Side-chain recognition at the surface of an M23 peptidase domain

A tyrosine on a loop marks one side of this binding site, beside a group of strands bearing small hydrophobic residues and arginines. The target was a peptidase M23 domain-containing protein from Actinomycetes, and the binder was a helical miniprotein of 68 residues. All structures, and all gains, losses and ties in binding, were computed estimates rather than measurements.

Target sequence: MTPTMRTLLVLALTTVMTLPLAPHSAWAYRPVRFAWPLAPPHQVVRAFEAPATEYGPGHRGVDLAAPPGTPVLAAADAVVLHAGPVADRAVVSLLHTGGLRTTYEPVTPTVHRGQPVRRGDRIGTLTAGHEGCPTDACLHWGAIRTTPPRSRTYLNPLHLLSNGRVRLLPRADSNAPRRDAA

Starting binder sequence: MNEFLEKMYERYKPYFKDSDNVESVVETAFDLDLDDFFVEDAKEMGFKSLDEAQKAFAEYVLEKMEEQ

In the starting model, binder helix 1 lay against target P85, V86 and A87, helix 2 crossed the strands, and helices 3 and 4 flanked the tyrosine, target Y55. Every substitution was made in the binder. Each variant was built on and compared with the reference, the best design up to that point.

(1) The F30R, D36Q variant was set against the reference, and its predicted binding was inferior. F30, in helix 2, had hydrogen-bonded through its backbone to target Y154, while D36, in helix 3, had sat near the like charge of target E131. The variant could not be placed with confidence. Any relief from removing that repulsion was apparently outweighed, but neither substitution could be blamed individually.

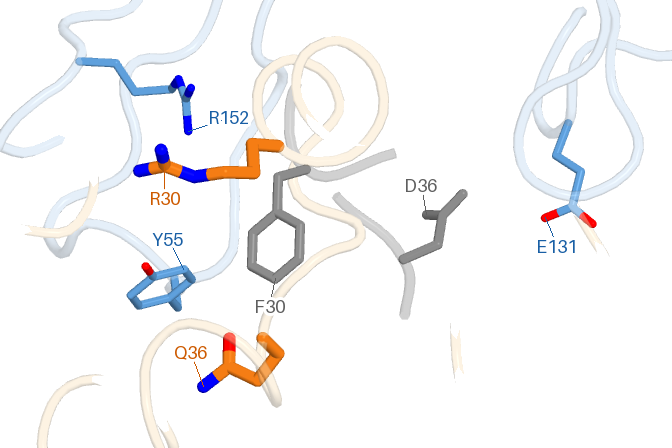
F30R and D36Q near target Y55, E131 and R152, with old side chains in gray, new ones in orange and target residues in blue. Only one of the repeated predictions is pictured each time, with dashes for its possible hydrogen bonds; a bond that most other predictions lack is treated as absent in the text.

(2) D31W with L34E greatly hurt predicted binding. D31, in helix 2, had formed salt bridges with target R101 and R152, packed against target I144 and made a backbone hydrogen bond to target Y154. Loop residue L34 had only grazed target R60. No reliable complex emerged. Exchanging a carboxylate between two arginines for a bulky, neutral indole was the likelier cause, although it was not tested alone.

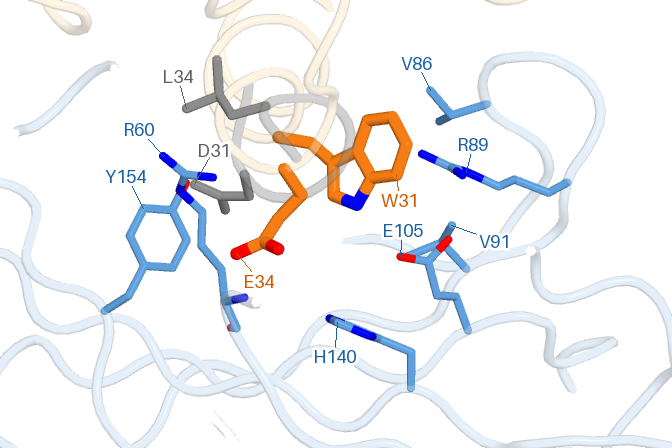
D31W and L34E, laid onto the earlier design's pose, with target residues including R60, R89, E105 and Y154.

(3) With D36R and S49D, modelled binding came out far weaker than for the reference, and the binding mode was uncertain. Arginine at 36 might have complemented target E131, but aspartate put a negative charge on a loop that had brushed target E54 and Y55. Repulsion from that glutamate was one possible explanation. D36 had now been replaced twice without benefit, both times alongside another substitution.

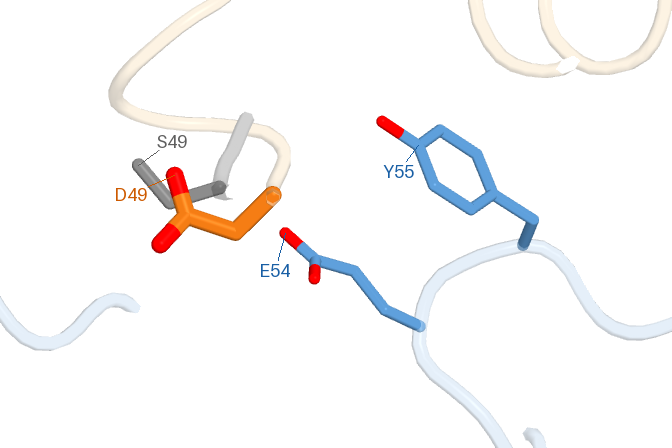
S49D beside target E54 and Y55.

(4) The V39L, A42G variant proved superior to the reference in predicted binding. In helix 3, V39 had packed against target Y55, whereas the longer leucine reached target P57. Position 42 made only glancing contact with that tyrosine before and after, and binder L50 gained packing against target Y154. A better nonpolar fit around the target loop may have been responsible. Both substitutions entered the reference.

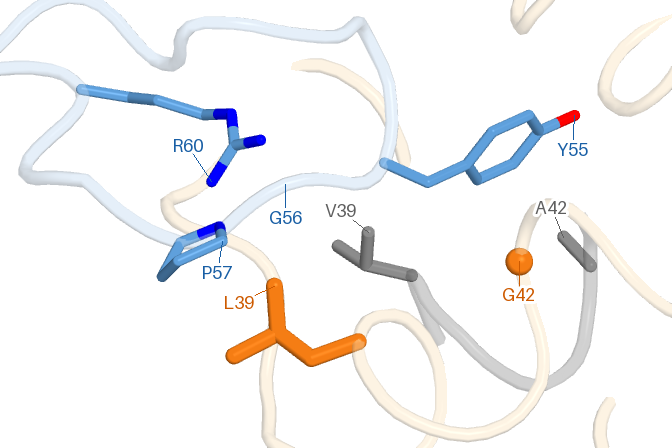
V39L and A42G beside target Y55, G56, P57 and R60.

(5) Y15W together with L39Y severely impaired predicted binding. Y15, in helix 1, had covered target P85, V86 and A87 and hydrogen-bonded to the backbone of the last, while L39 had rested on target P57. Both replacements were larger, and tryptophan also lacked the phenolic hydroxyl. Crowding at either site was plausible, but the model was too uncertain to show it.

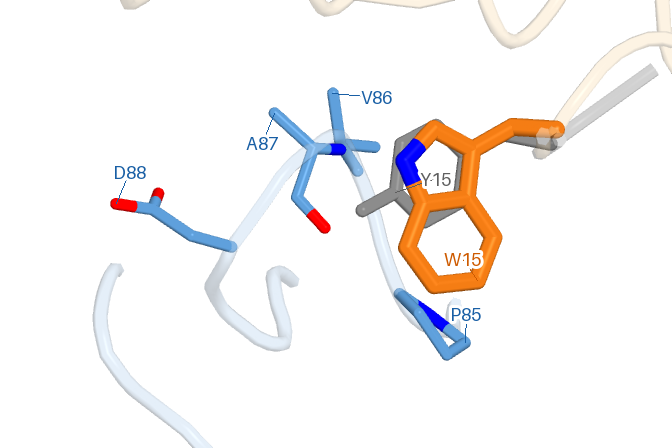
Y15W beside target P85, V86, A87 and D88.

(6) With T28V alone, computed binding was far weaker than for the reference, and no dependable pose was found. T28, in helix 2, had packed against target H82, V86 and V91. Valine has nearly the same shape, with a methyl in place of the hydroxyl, and might have seemed suited to those neighbours. The result suggested a role for the hydroxyl, although the contacts identified no hydrogen bond to account for it.

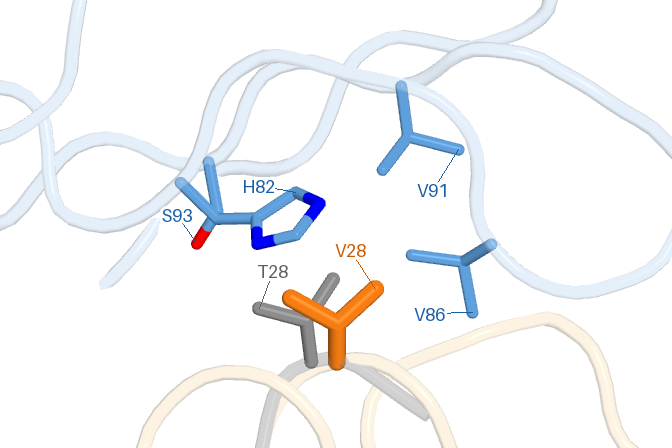
T28V among target H82, V86, V91 and S93.

(7) The D33G variant was indistinguishable from the reference in predicted binding. This loop aspartate had packed against target H59, R60 and H140, forming both a salt bridge with the arginine and a hydrogen bond to its backbone. Glycine merely skimmed target R60 and Y154. Binder R11 also lost its proximity to the like charge of target R89, which may have offered some compensation. D33 was retained, though its many contacts evidently brought little net advantage.

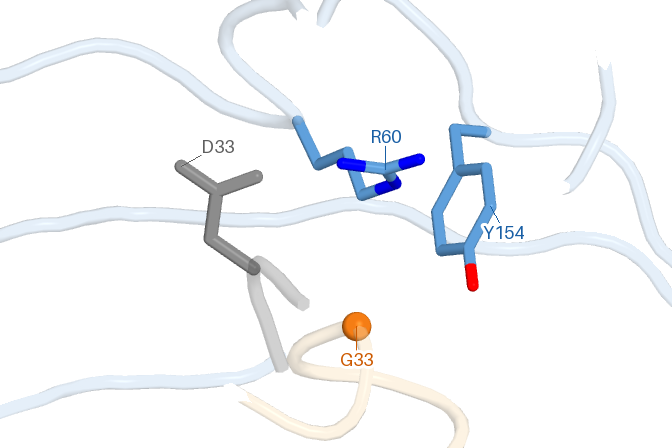
D33G with target R60 and Y154, the old binder laid onto the new pose.

(8) L32T left predicted binding essentially unchanged. The loop leucine had packed against target V86, V91, T103 and E105. Threonine kept the last two contacts and gave up the valines, but hydrogen-bonded to target R89. Elsewhere, binder D20 lost a backbone hydrogen bond to target R113, and binder D33 lost its salt bridge. The new polar contact may have offset these losses, and leucine stayed in the reference.

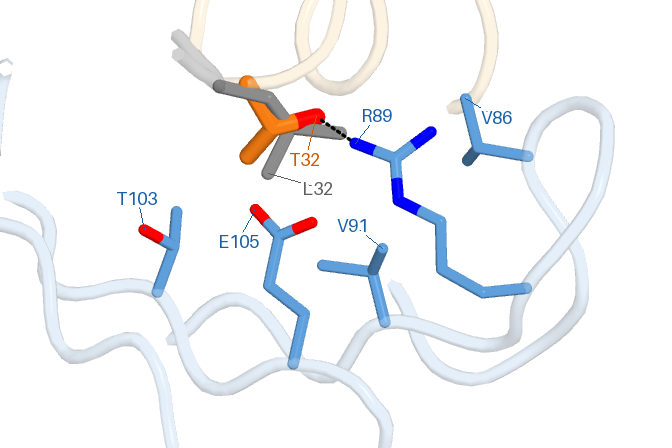
L32T among target V86, R89, V91, T103 and E105.

(9) With E27Y, modelled binding fell below that of the reference. E27, in helix 2, had both packed against target R101 and paired with its charge. Tyrosine did neither and scarcely reached target L81, while binder L50 lost its packing on target Y154. The ring appeared to surrender the glutamate's interactions without finding a close fit of its own.

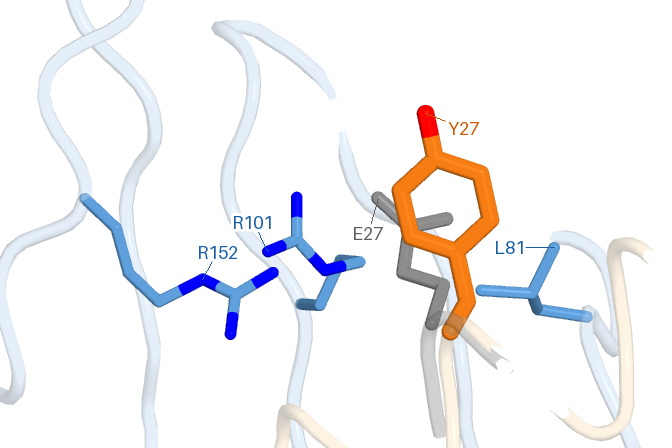
E27Y near target L81, R101 and R152.

(10) The R11Y, E27I, S49T variant was compared with the reference and predicted to be far inferior. R11, in helix 1, had lain near the like charge of target R89, E27 had paired with target R101, and the backbone of S49 had hydrogen-bonded to target Y55. With no trustworthy pose and three simultaneous changes, the contacts could not explain the loss.

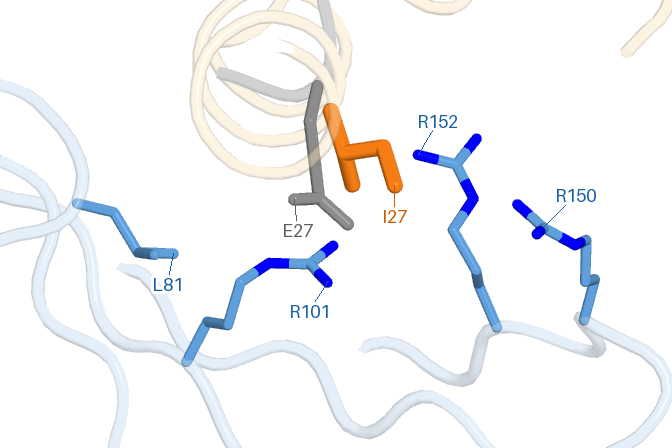
E27I near target L81, R101, R150 and R152.

(11) T28V combined with S49T hurt predicted binding. V28 still touched target H82 but no longer packed on target V86 or V91. T49 lost the backbone hydrogen bond to target Y55, and binder D33 lost its salt bridge to target R60. Greater hydrophobicity at 28 had thus produced less packing. Given variant 6, valine was the more probable source of the decline.

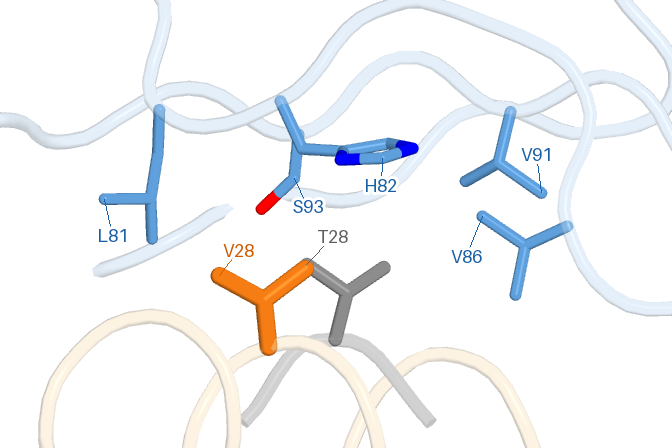
T28V with target L81, H82, V86, V91 and S93.

(12) With N21S and F37D, computed binding came out far weaker, and the complex was poorly defined. Neither N21, in a loop, nor F37, in helix 3, had made a persistent contact with the target, so the interface offered no direct explanation. Replacing a phenylalanine with a charged residue may have destabilized the binder's own fold.

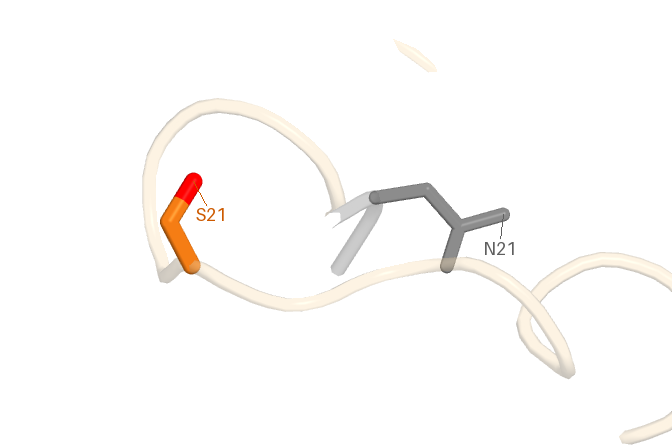
N21S, laid onto the earlier design's pose, with no target residue close enough to be drawn.

(13) The E27I variant, tested alone, was superior to the reference in predicted binding. Isoleucine gave up the salt bridge to target R101 but still packed against that residue and added target L81. Binder F30 gained a backbone hydrogen bond to target R152, although binder T28 and L50 lost contact with target V86 and Y154, respectively. A compact aliphatic group apparently fitted between the leucine and the arginine as tyrosine had not, making the charge dispensable. E27I was carried forward.

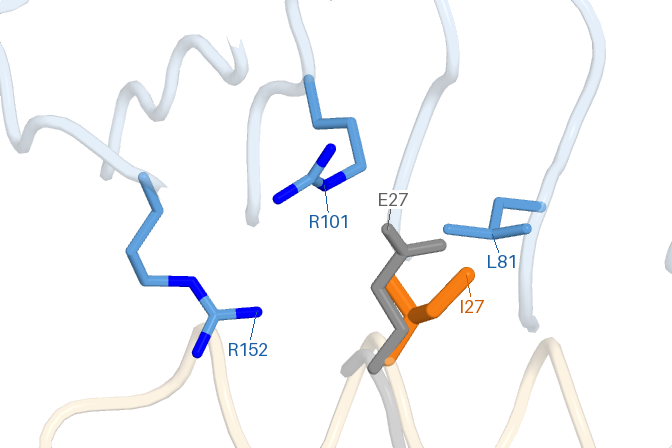
E27I near target L81, R101 and R152.

(14) R11Y, D41E and A53F together helped predicted binding. Y11 packed against target A87, which arginine had only grazed. Position 41, in helix 3, remained without a stable target contact, and F53, in helix 4, just reached target Y55. Binder L32 and D33 gained packing on target R89 and R60, respectively, while the new contacts of binder I27 with target L81 and binder F30 with target R152 lapsed. A neutral ring on the small hydrophobic patch was a reasonable source of the gain, but it was not isolated. All three were kept.

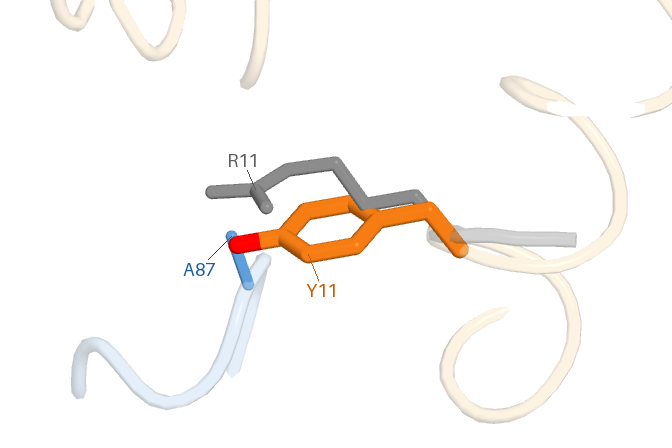
R11Y beside target A87, the old binder laid onto the new pose.

(15) With L32I and S49T, modelled binding came out stronger than for the reference. L32 had packed on target R89, V91 and T103, with a backbone hydrogen bond to the arginine; I32 instead lay against target V91 and E105. Neighbouring binder D33 gained a backbone hydrogen bond to target E105 and packing on target H130. T49 turned a marginal contact into packing on target E54 and a backbone hydrogen bond to target Y55. In helix 1, Y11 took over the hydrogen bond to the backbone of target D88 from Y15, which also left target V86 and A87. Branching near the backbone may have settled the two binder loops. Both were adopted, so all the substitutions of variant 10 now sat in the reference, suggesting that their effects depended on context.

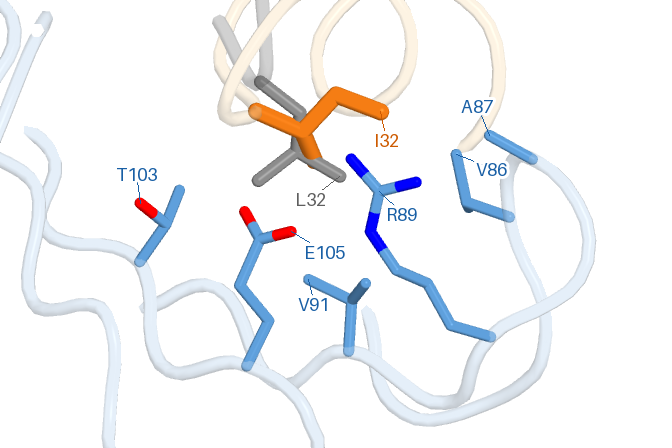
L32I among target V86, A87, R89, V91, T103 and E105.

(16) The S24A, T28V variant was inferior to the reference in predicted binding. In helix 2, A24 still packed on target L81 but could not keep serine's hydrogen bond to its backbone. V28 held target H82 and V91 but lost target V86. Binder Y15 recovered its earlier contacts, while binder Y11 and D33 lost those gained in variant 15. Every variant containing V28 had now fared worse, again pointing to a preference for threonine.

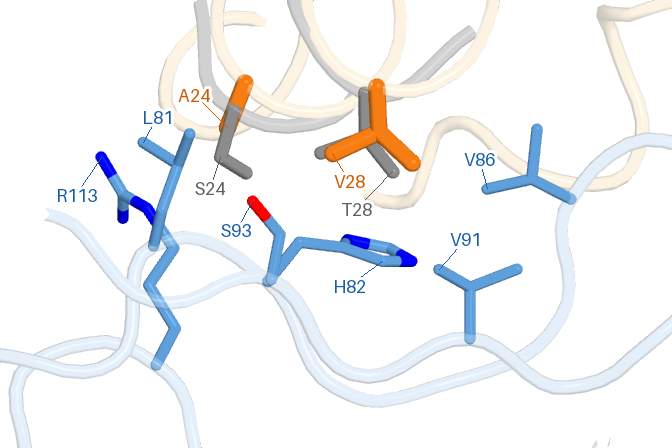
T28V and S24A with target residues including L81, H82, V86 and V91.

(17) D18M with S24A improved predicted binding. D18, in helix 1, had barely reached target R113, whereas methionine packed against target P85. A24 again kept its packing on target L81 without the hydrogen bond. Binder Y15 regained target V86 and A87 and reclaimed the bond to the target D88 backbone from binder Y11, and binder T28 lost target V86. The recovery of Y15 had also occurred in variant 16, so it was insufficient by itself. Added nonpolar contact with the proline was a plausible contributor, though the two substitutions were not separated. Both were retained.

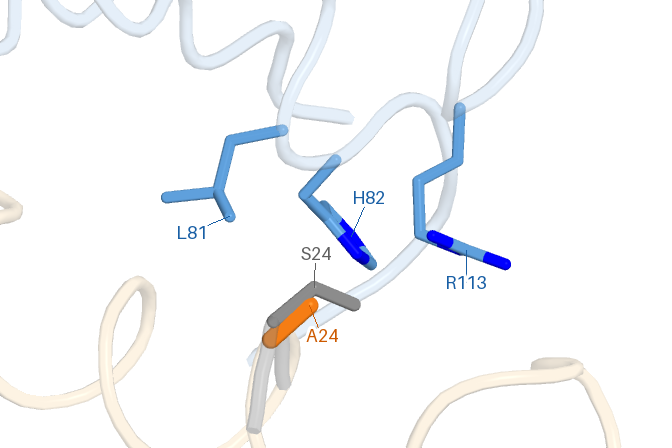
S24A near target L81, H82 and R113.

Variant 17 was the best design overall, with a confidently modelled interface and far better predicted binding than the start. It carried R11Y, D18M, S24A, E27I, L32I, V39L, D41E, A42G, S49T and A53F.

Final binder sequence: MNEFLEKMYEYYKPYFKMSDNVEAVVITAFDIDLDDFFLEEGKEMGFKTLDEFQKAFAEYVLEKMEEQ

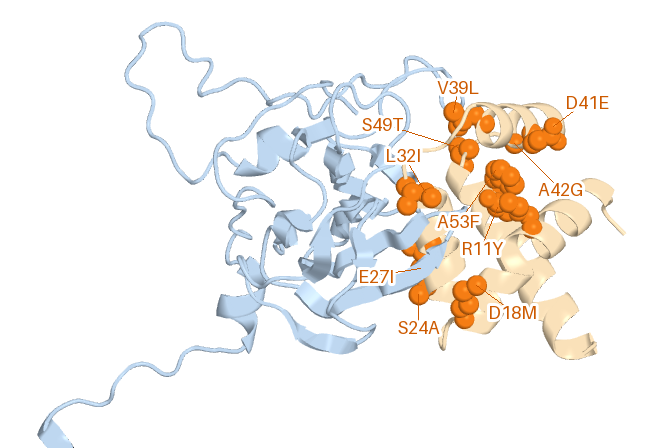
The final complex, with the target in pale blue, the binder in pale orange and side chains that differ from the start as orange spheres.

The predictions favored a binder that covered target P85, V86 and A87 with tyrosines at 11, 12 and 15 and methionine at 18. On the strands, the clearest preferences were isoleucine at 27, against target L81 and R101, and threonine at 28, against target H82 and V91. The best model also placed alanine at 24 and isoleucine at 32, and kept aspartate at 31 between target R101 and R152. Around target Y55, it relied on leucines at 39 and 50, lysine at 43 and backbone hydrogen bonds from 47, 49 and 50. Binder D20 and D51 added salt bridges to target R113 and R152, respectively.

The predictions disfavored tyrosine at 27 and valine at 28. On the weaker evidence of paired substitutions, they also argued against larger aromatics at 15, 31 and 39, arginine at 30, replacement of D36, and aspartate at 37 or 49. Charge pairs were not equally valuable: those made by binder positions 27 and 33 could be given up without a predicted penalty, and at 27 a well-fitting hydrophobic side chain served better.